The target is the Anaphase-promoting complex subunit 4 WD40 domain-containing protein from Blastocystis.

Target sequence: MAYHPELPMLAIGRENGNIELWNTEEKWFCESVISGHENLSIRSLVWTNKIDNEEEPIYRYRLFGTGLQGQIFELNLHQLRVEVQSDSYGGPVWMMQRHPHNDTAVCACEDGSLRLFDLSGERVTYLRSIQMCCACAAPHA

Starting minibinder sequence: GREMRRVAIFLFKAIRYRVENDEKGRELADRYLEELERIEGDDPETLRRFVDLAEEAVEELWEELGLPEFEDLKEIFLAAAERARADIRRRQ

The predicted pose of the binder on its target:
């Protein structure tokens, strides 16, 4: 799950592959659902840094996800749909984390690598990999 | 807490792999990995011990080895550690 940087909003990935946007201001309720499919196996969601010149808070930040299907996808907030942006190049992704000061993200991939991506552009750009060893990168429960 | 533990372990495993052929670096990374993996629990005090040790490890490894290719990963870890410390304060 991931909290929106400005709004009282939480993004939640469900087992069925849906991404739910919840209002958390007072009593929690689901405002929107972005339809996906169970093959996504969502493990991580991240919001990007603020987009300049965007007036509506909901659109000032982009939402990305990844999971065990081994893809990096963007959640299109205007059209409420999942848009595959890139392969991970390392198989299933167990964790994705964003750099605190830019839109670089690291993905812990099943092939035993950490792979870095740039989320700031129109398309996700693969940057480089860092090897951890031959072992699987699966996280602790 | 769980987020920070994951990032820390991945960072140190990547460093361990990177320094495989540097005896001093290998021994240092192995020692920290072993110590960190032995710290189990999700209570605030145990999490604080983990964060303190992990930050000490990062400081020493950078001082001894440099590791410029890991700067992005280090910053991701430090941000996760800061979030973990904030959570510890909130729970106390």

All structures and binding effects described here are computed predictions, not measurements.

## Variant 1

Y17->K replaces a tyrosine on binder helix 1 that lies against target Q131, M132 and C133. I76->L alters a helix 4 residue seated on target R98, H99 and V106. The pair is predicted to be strongly deleterious relative to the starting design, which remains the reference. No reliable complex emerges, so the cost could lie in the lost ring, the shifted branch point at position 76, or both.

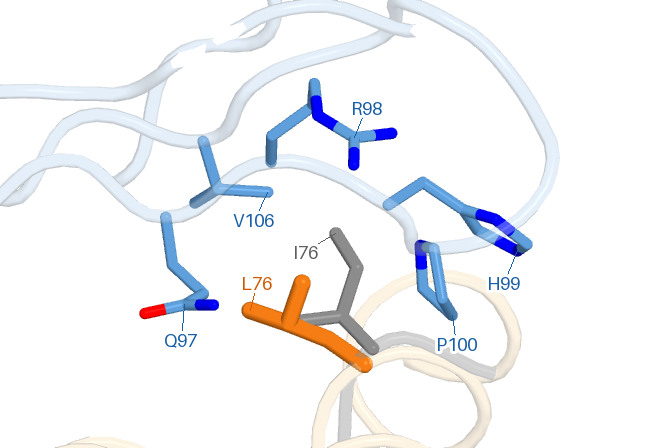
I76->L, with the old side chain in gray, the new one in orange, and target residues including R98, H99 and V106 in blue. In every panel, a dashed line is a polar contact in that particular model; the description keeps to bonds found in a majority of the models.

## Variant 2

K13->Q changes a helix 1 lysine resting on target M132, while I76->V shortens the side chain facing target R98, H99 and V106. The variant underperforms badly in silico and has no dependable binding mode. Valine keeps isoleucine's branching but may underfill the site, although the lysine substitution could equally be responsible.

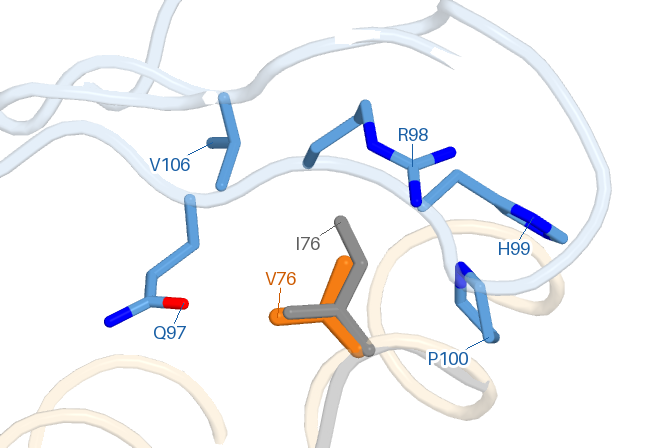
I76->V, overlaid on the reference pose beside target R98, H99 and V106.

## Variant 3

F10->N removes a helix 1 ring that contacts target M95, A108, L114 and M132, and K13->F adds a ring near that same M132. They come with R5->M, at a position without steady contact, and R83->E, where helix 4 grazes target Q97. By the model, this variant is far less likely to bind. Its placement is uncertain, but a small polar asparagine facing a hydrophobic patch is a plausible cause.

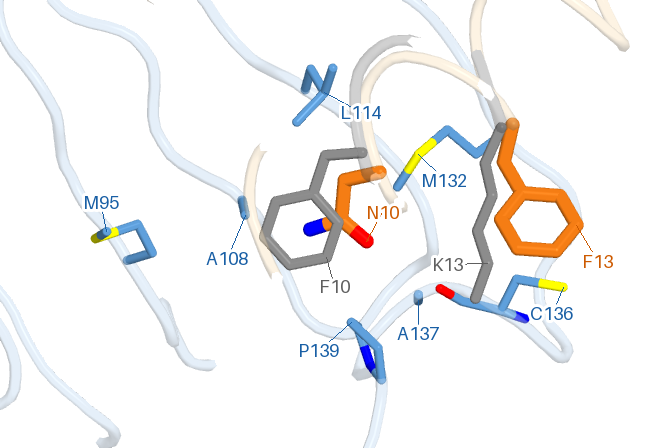
F10->N and K13->F near target M95, A108, L114 and M132.

## Variant 4

I76->A leaves only a methyl group where isoleucine meets target R98, H99 and V106, and R83->E reverses the binder's charge near target Q97. The combination is predicted to be highly deleterious. There is no trustworthy structure to inspect, though lost nonpolar packing at position 76 would be consistent with the result.

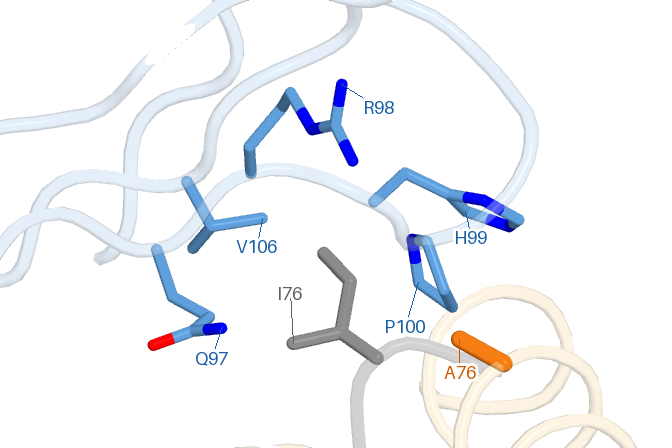
I76->A facing target R98, H99 and V106.

## Variant 5

E75->Q neutralizes a helix 4 glutamate lying along target H99 and P100. Next to it, I76->Y enlarges the residue on target R98, H99 and V106. In silico, the variant underperforms by a wide margin, without a well-defined complex. Together with the earlier replacements, this suggests that the site prefers isoleucine's particular shape, although none of these variants changes I76 alone.

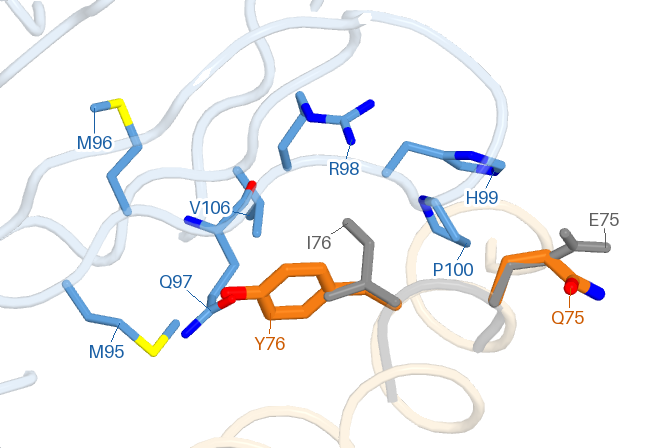
I76->Y and E75->Q, overlaid on the reference pose near target H99, P100 and V106.

## Variant 6

Y17->L exchanges the ring on target Q131, M132 and C133 for an aliphatic group, and R83->L removes the arginine that skims target Q97. The model rates binding as much less likely and cannot place the binder reliably. Added hydrophobicity at these two positions seems insufficient to replace what the original residues provide.

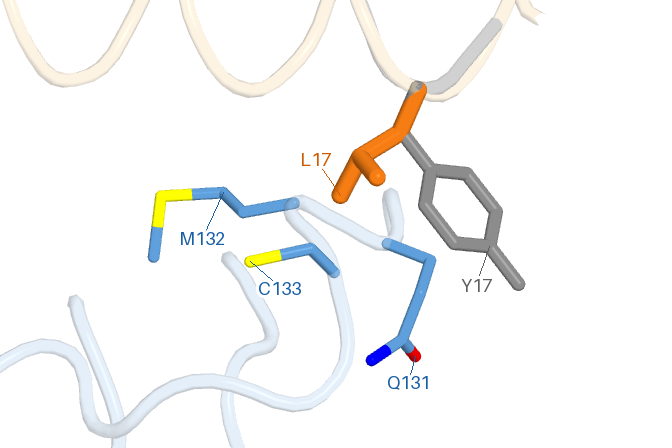
Y17->L, overlaid on the reference pose beside target Q131, M132 and C133.

## Variant 7

E3->Q alters a helix 1 glutamate hydrogen-bonded to target Q97, and Y17->V shrinks the residue against target Q131, M132 and C133. The predicted effect is severely deleterious, with no convincing bound arrangement. Glutamine can still form hydrogen bonds, so the reference contacts offer no clear explanation at position 3, and the contribution of position 17 cannot be separated.

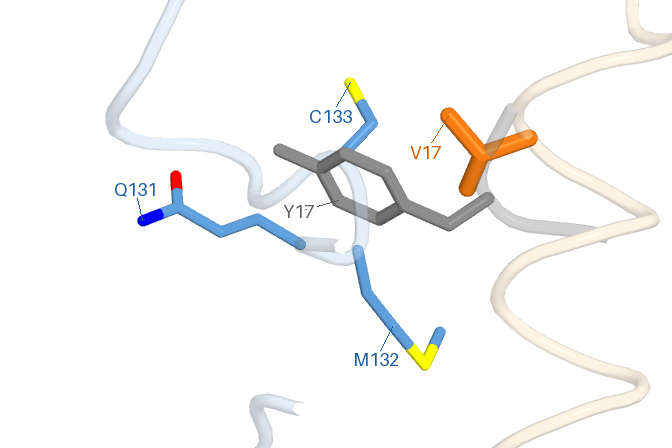
Y17->V with target Q131, M132 and C133.

## Variant 8

V7->F enlarges a helix 1 valine that touches target M95 and Q97, while A81->L changes a helix 4 position with no sustained target contact. The variant outperforms the starting design in silico and becomes the reference, carrying both substitutions forward.

Binder F7 keeps the valine's partners and also reaches target V106, whereas L81 stays off the interface. Binder R6 now leans on target W94, while E3 loses its hold on target Q97 and F10 leaves target M95. Fuller coverage of the hydrophobic surface by F7 is a likely explanation, though an indirect effect of L81 is possible.

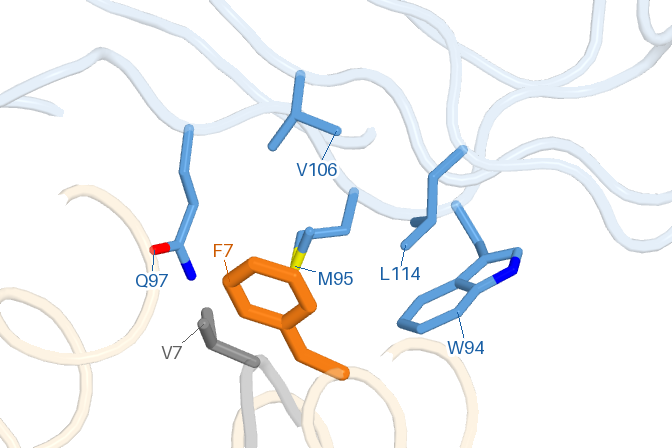
V7->F among target W94, M95, Q97, V106 and L114.

## Variant 9

D72->L replaces a helix 4 aspartate that touches target H99 and forms a salt bridge with target R128. This single substitution is predicted to be deleterious and is not kept. Leucine contacts target H99 and L116, and binder E75 gains a hydrogen bond to that histidine. These additions apparently fail to repay the lost charge pair, suggesting that target R128 favors an acidic neighbor.

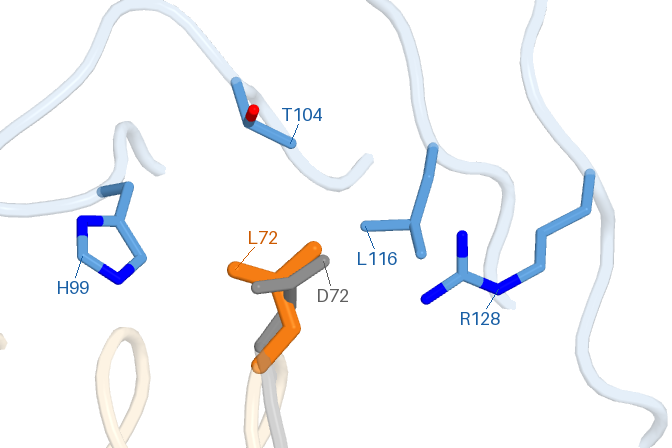
D72->L near target H99, T104, L116 and R128.

## Variant 10

E3->F changes a residue that now only brushes target W94 and M95, and F10->I removes the ring lying on target W94, L114 and M132. By the model, the variant is less likely to bind than the reference. Binder F3 settles on target M95 and E75 hydrogen-bonds to target H99, but I10 retains only target L114 and M132. The lost aromatic contact with the tryptophan may outweigh the gains.

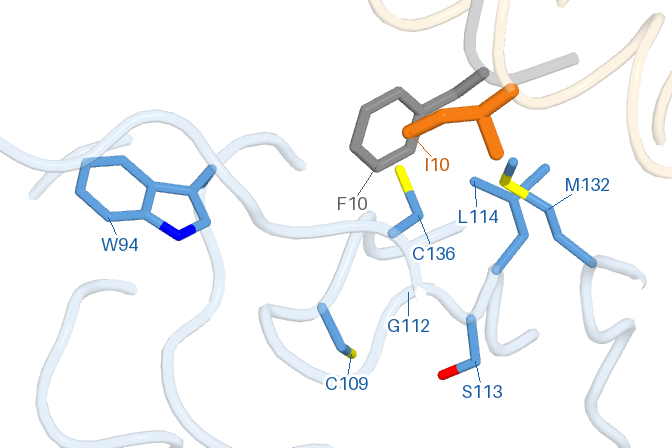
F10->I with target W94, L114 and M132.

## Variant 11

F7->I reduces the side chain on target M95, Q97 and V106, and L73->Q puts an amide where helix 4 covers target V106, L114 and I130. E69->F alters a loop residue at the fringe of target R128 and I130, and E75->Y changes the partner of target H99 and P100. The set underperforms heavily in silico and yields no credible complex. Weaker hydrophobic packing at positions 7 and 73 is a reasonable but unisolated cause.

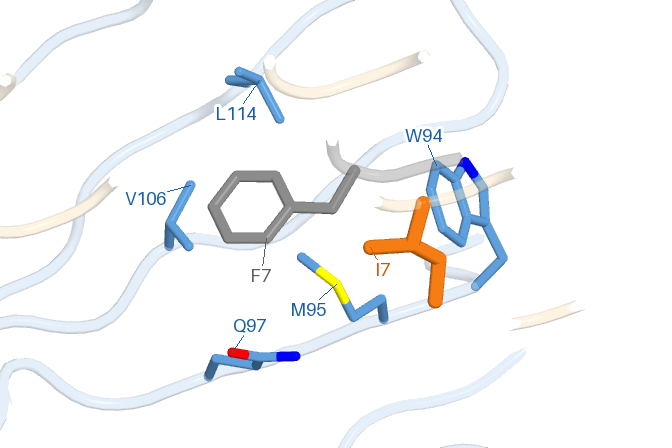
F7->I, overlaid on the reference pose near target M95, Q97 and V106.

## Variant 12

L11->D introduces a charge where helix 1 lightly meets target L114, and E75->A trims the residue along target H99 and P100. Together they are predicted to be strongly deleterious. The binder adopts a different pose, in which D11 hydrogen-bonds to target S32 and A75 has no lasting contact. The original arrangement may be disfavored because it would bury a carboxylate beside a leucine.

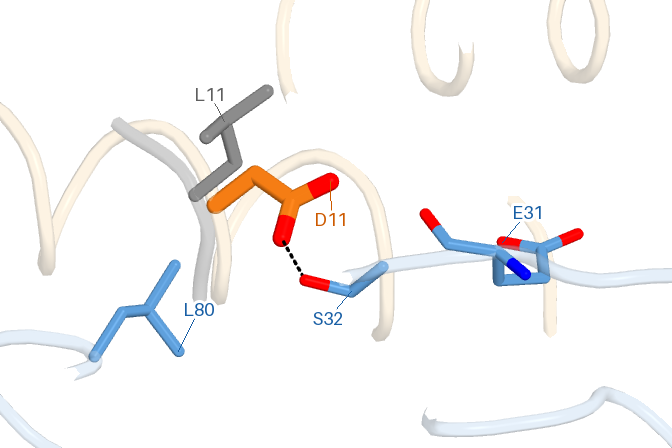
L11->D near target E31, S32 and L80, with the reference binder overlaid on the variant's pose.

## Variant 13

On helix 1, K13->Y changes the contact with target M132, and Y17->L changes that with target Q131 through C134. On helix 4, E75->R reverses the charge beside target H99 and P100, and R83->G removes a side chain that now hydrogen-bonds to target Q97. The model finds binding far less likely and gives no reliable pose. Glycine may also loosen helix 4, but no single cause can be assigned.

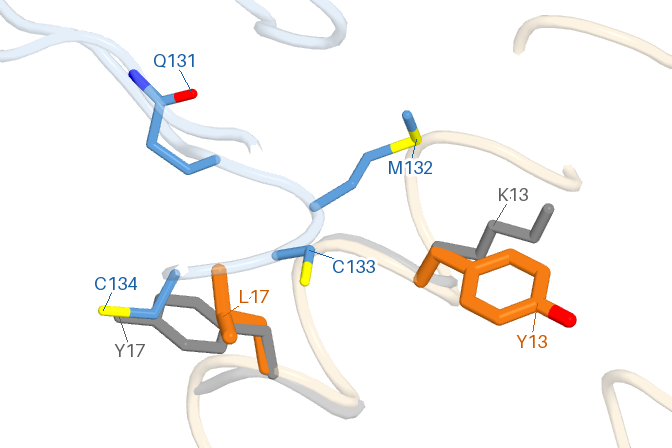
Y17->L and K13->Y, overlaid on the reference pose beside target Q131 through C134.

## Variant 14

F7->M replaces the ring on target M95, Q97 and V106, and L11->R brings a charge to the edge of target L114. K13->L alters the neighbor of target M132, while L73->Q makes the residue over target V106, L114 and I130 polar. The variant greatly underperforms in silico, and its bound geometry is unresolved. As in variants 11 and 12, polar groups directed toward target L114 may be costly to strip of water.

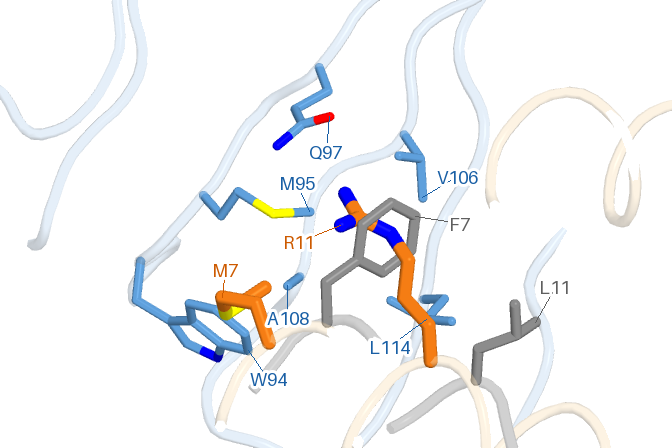
F7->M and L11->R, overlaid on the reference pose near target M95, V106 and L114.

## Variant 15

F70->E places an acid in the binder loop before helix 4, where phenylalanine rests on target I130. The substitution is predicted to be beneficial and enters the reference.

Glutamate preserves the contact with target I130 and adds a salt bridge to target R128, while binder D72 loses its own bridge to that arginine. Elsewhere, binder F7 gains target W94 and A108, and F10 gains target S113. Glutamate probably suits this spot because its methylene groups can lie against the isoleucine while its carboxylate reaches the arginine. The closer seating of helix 1 may also contribute.

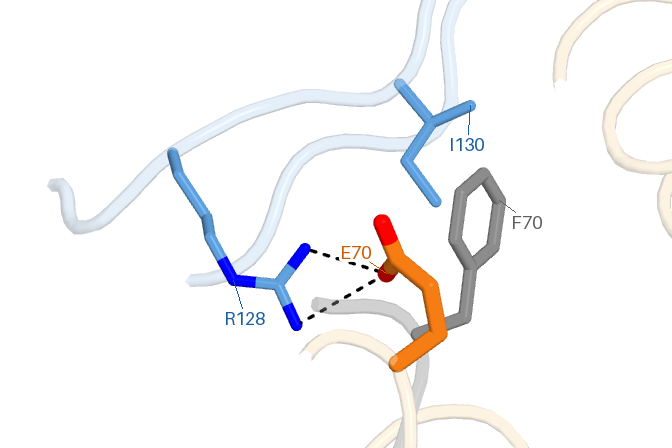
F70->E beside target R128 and I130.

## Variant 16

R6->L removes an arginine that lies on target W94, close to the like charge of target R43. F10->I replaces the ring spanning target W94, A108, G112, S113, L114 and M132. D72->Y changes a neighbor of target H99, and I76->L reshapes the residue on target Q97, R98, H99 and V106. The combination is predicted to be highly deleterious, with no dependable complex. Any relief of charge repulsion seems outweighed, in line with earlier losses involving positions 10, 72 and 76.

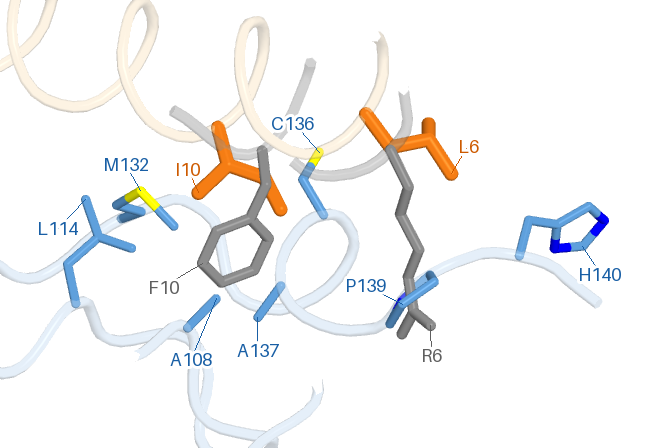
F10->I and R6->L, with target residues including A108, L114 and M132.

## Variant 17

Y17->G deletes a side chain whose packing is now limited to target C133. R18->L, A29->V and R48->L alter positions on helices 1, 2 and 3, respectively, none in steady contact with the target. By the model, this variant is more likely to bind, and all four substitutions are retained.

Binder G17 only skirts target Q131 and C133, but L18 now lies against target I130, and A14 gains target L114. This new nonpolar packing may compensate for the missing ring, although no substitution is tested alone. Y17 is thus dispensable in this setting, even though every earlier variant replacing it underperforms.

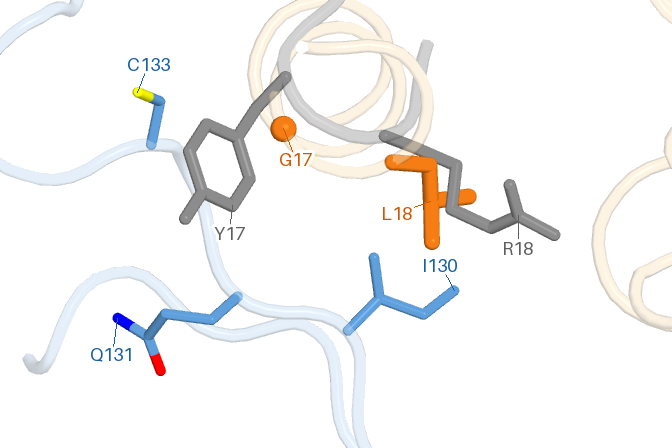
Y17->G and R18->L near target I130, Q131 and C133.

## What the predictions favor

Variant 17 is the best design overall and far outperforms the start in silico, with a confidently modelled interface. It carries V7->F, Y17->G, R18->L, A29->V, R48->L, F70->E and A81->L.

Final sequence: GREMRRFAIFLFKAIRGLVENDEKGRELVDRYLEELERIEGDDPETLLRFVDLAEEAVEELWEELGLPEEEDLKEIFLAALERARADIRRRQ

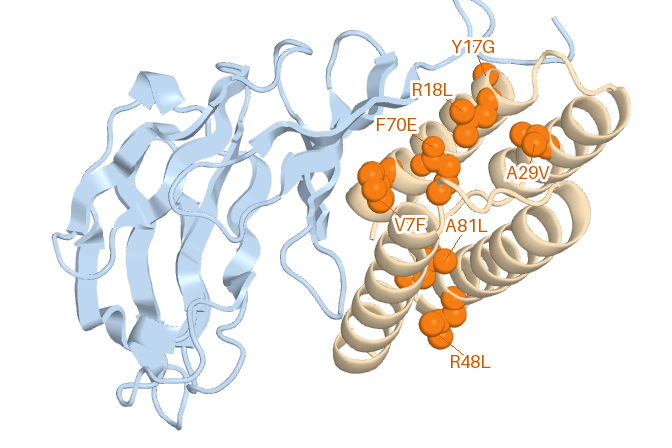
The final complex, with the target in pale blue, the binder in pale orange, and side chains that differ from the start as orange spheres.

The predictions favor a hydrophobic center built on aromatic residues at binder positions 7 and 10, which together cover target W94, M95, V106, A108, L114 and M132. Aliphatic residues surround them: binder L11, A14 and L73 meet target L114, L18 meets target I130, and I76 fits between target H99 and V106.

At the rim, the favored chemistry is polar. In the final model, binder E70 and D72 both form salt bridges with target R128, which also hydrogen-bonds to the backbone of binder E69. Binder E3 pairs with target R43, R83 hydrogen-bonds to target Q97, and the long side chains of K13 and E75 rest on target M132 and on target H99 and P100, respectively.

The predictions disfavor removing the acid at binder position 72, losing the rings at 7 or 10, placing polar residues at 11 or 73, and reshaping I76. Only the preference for acids near target R128 rests on single substitutions. The others are inferred from combined changes and are less certain.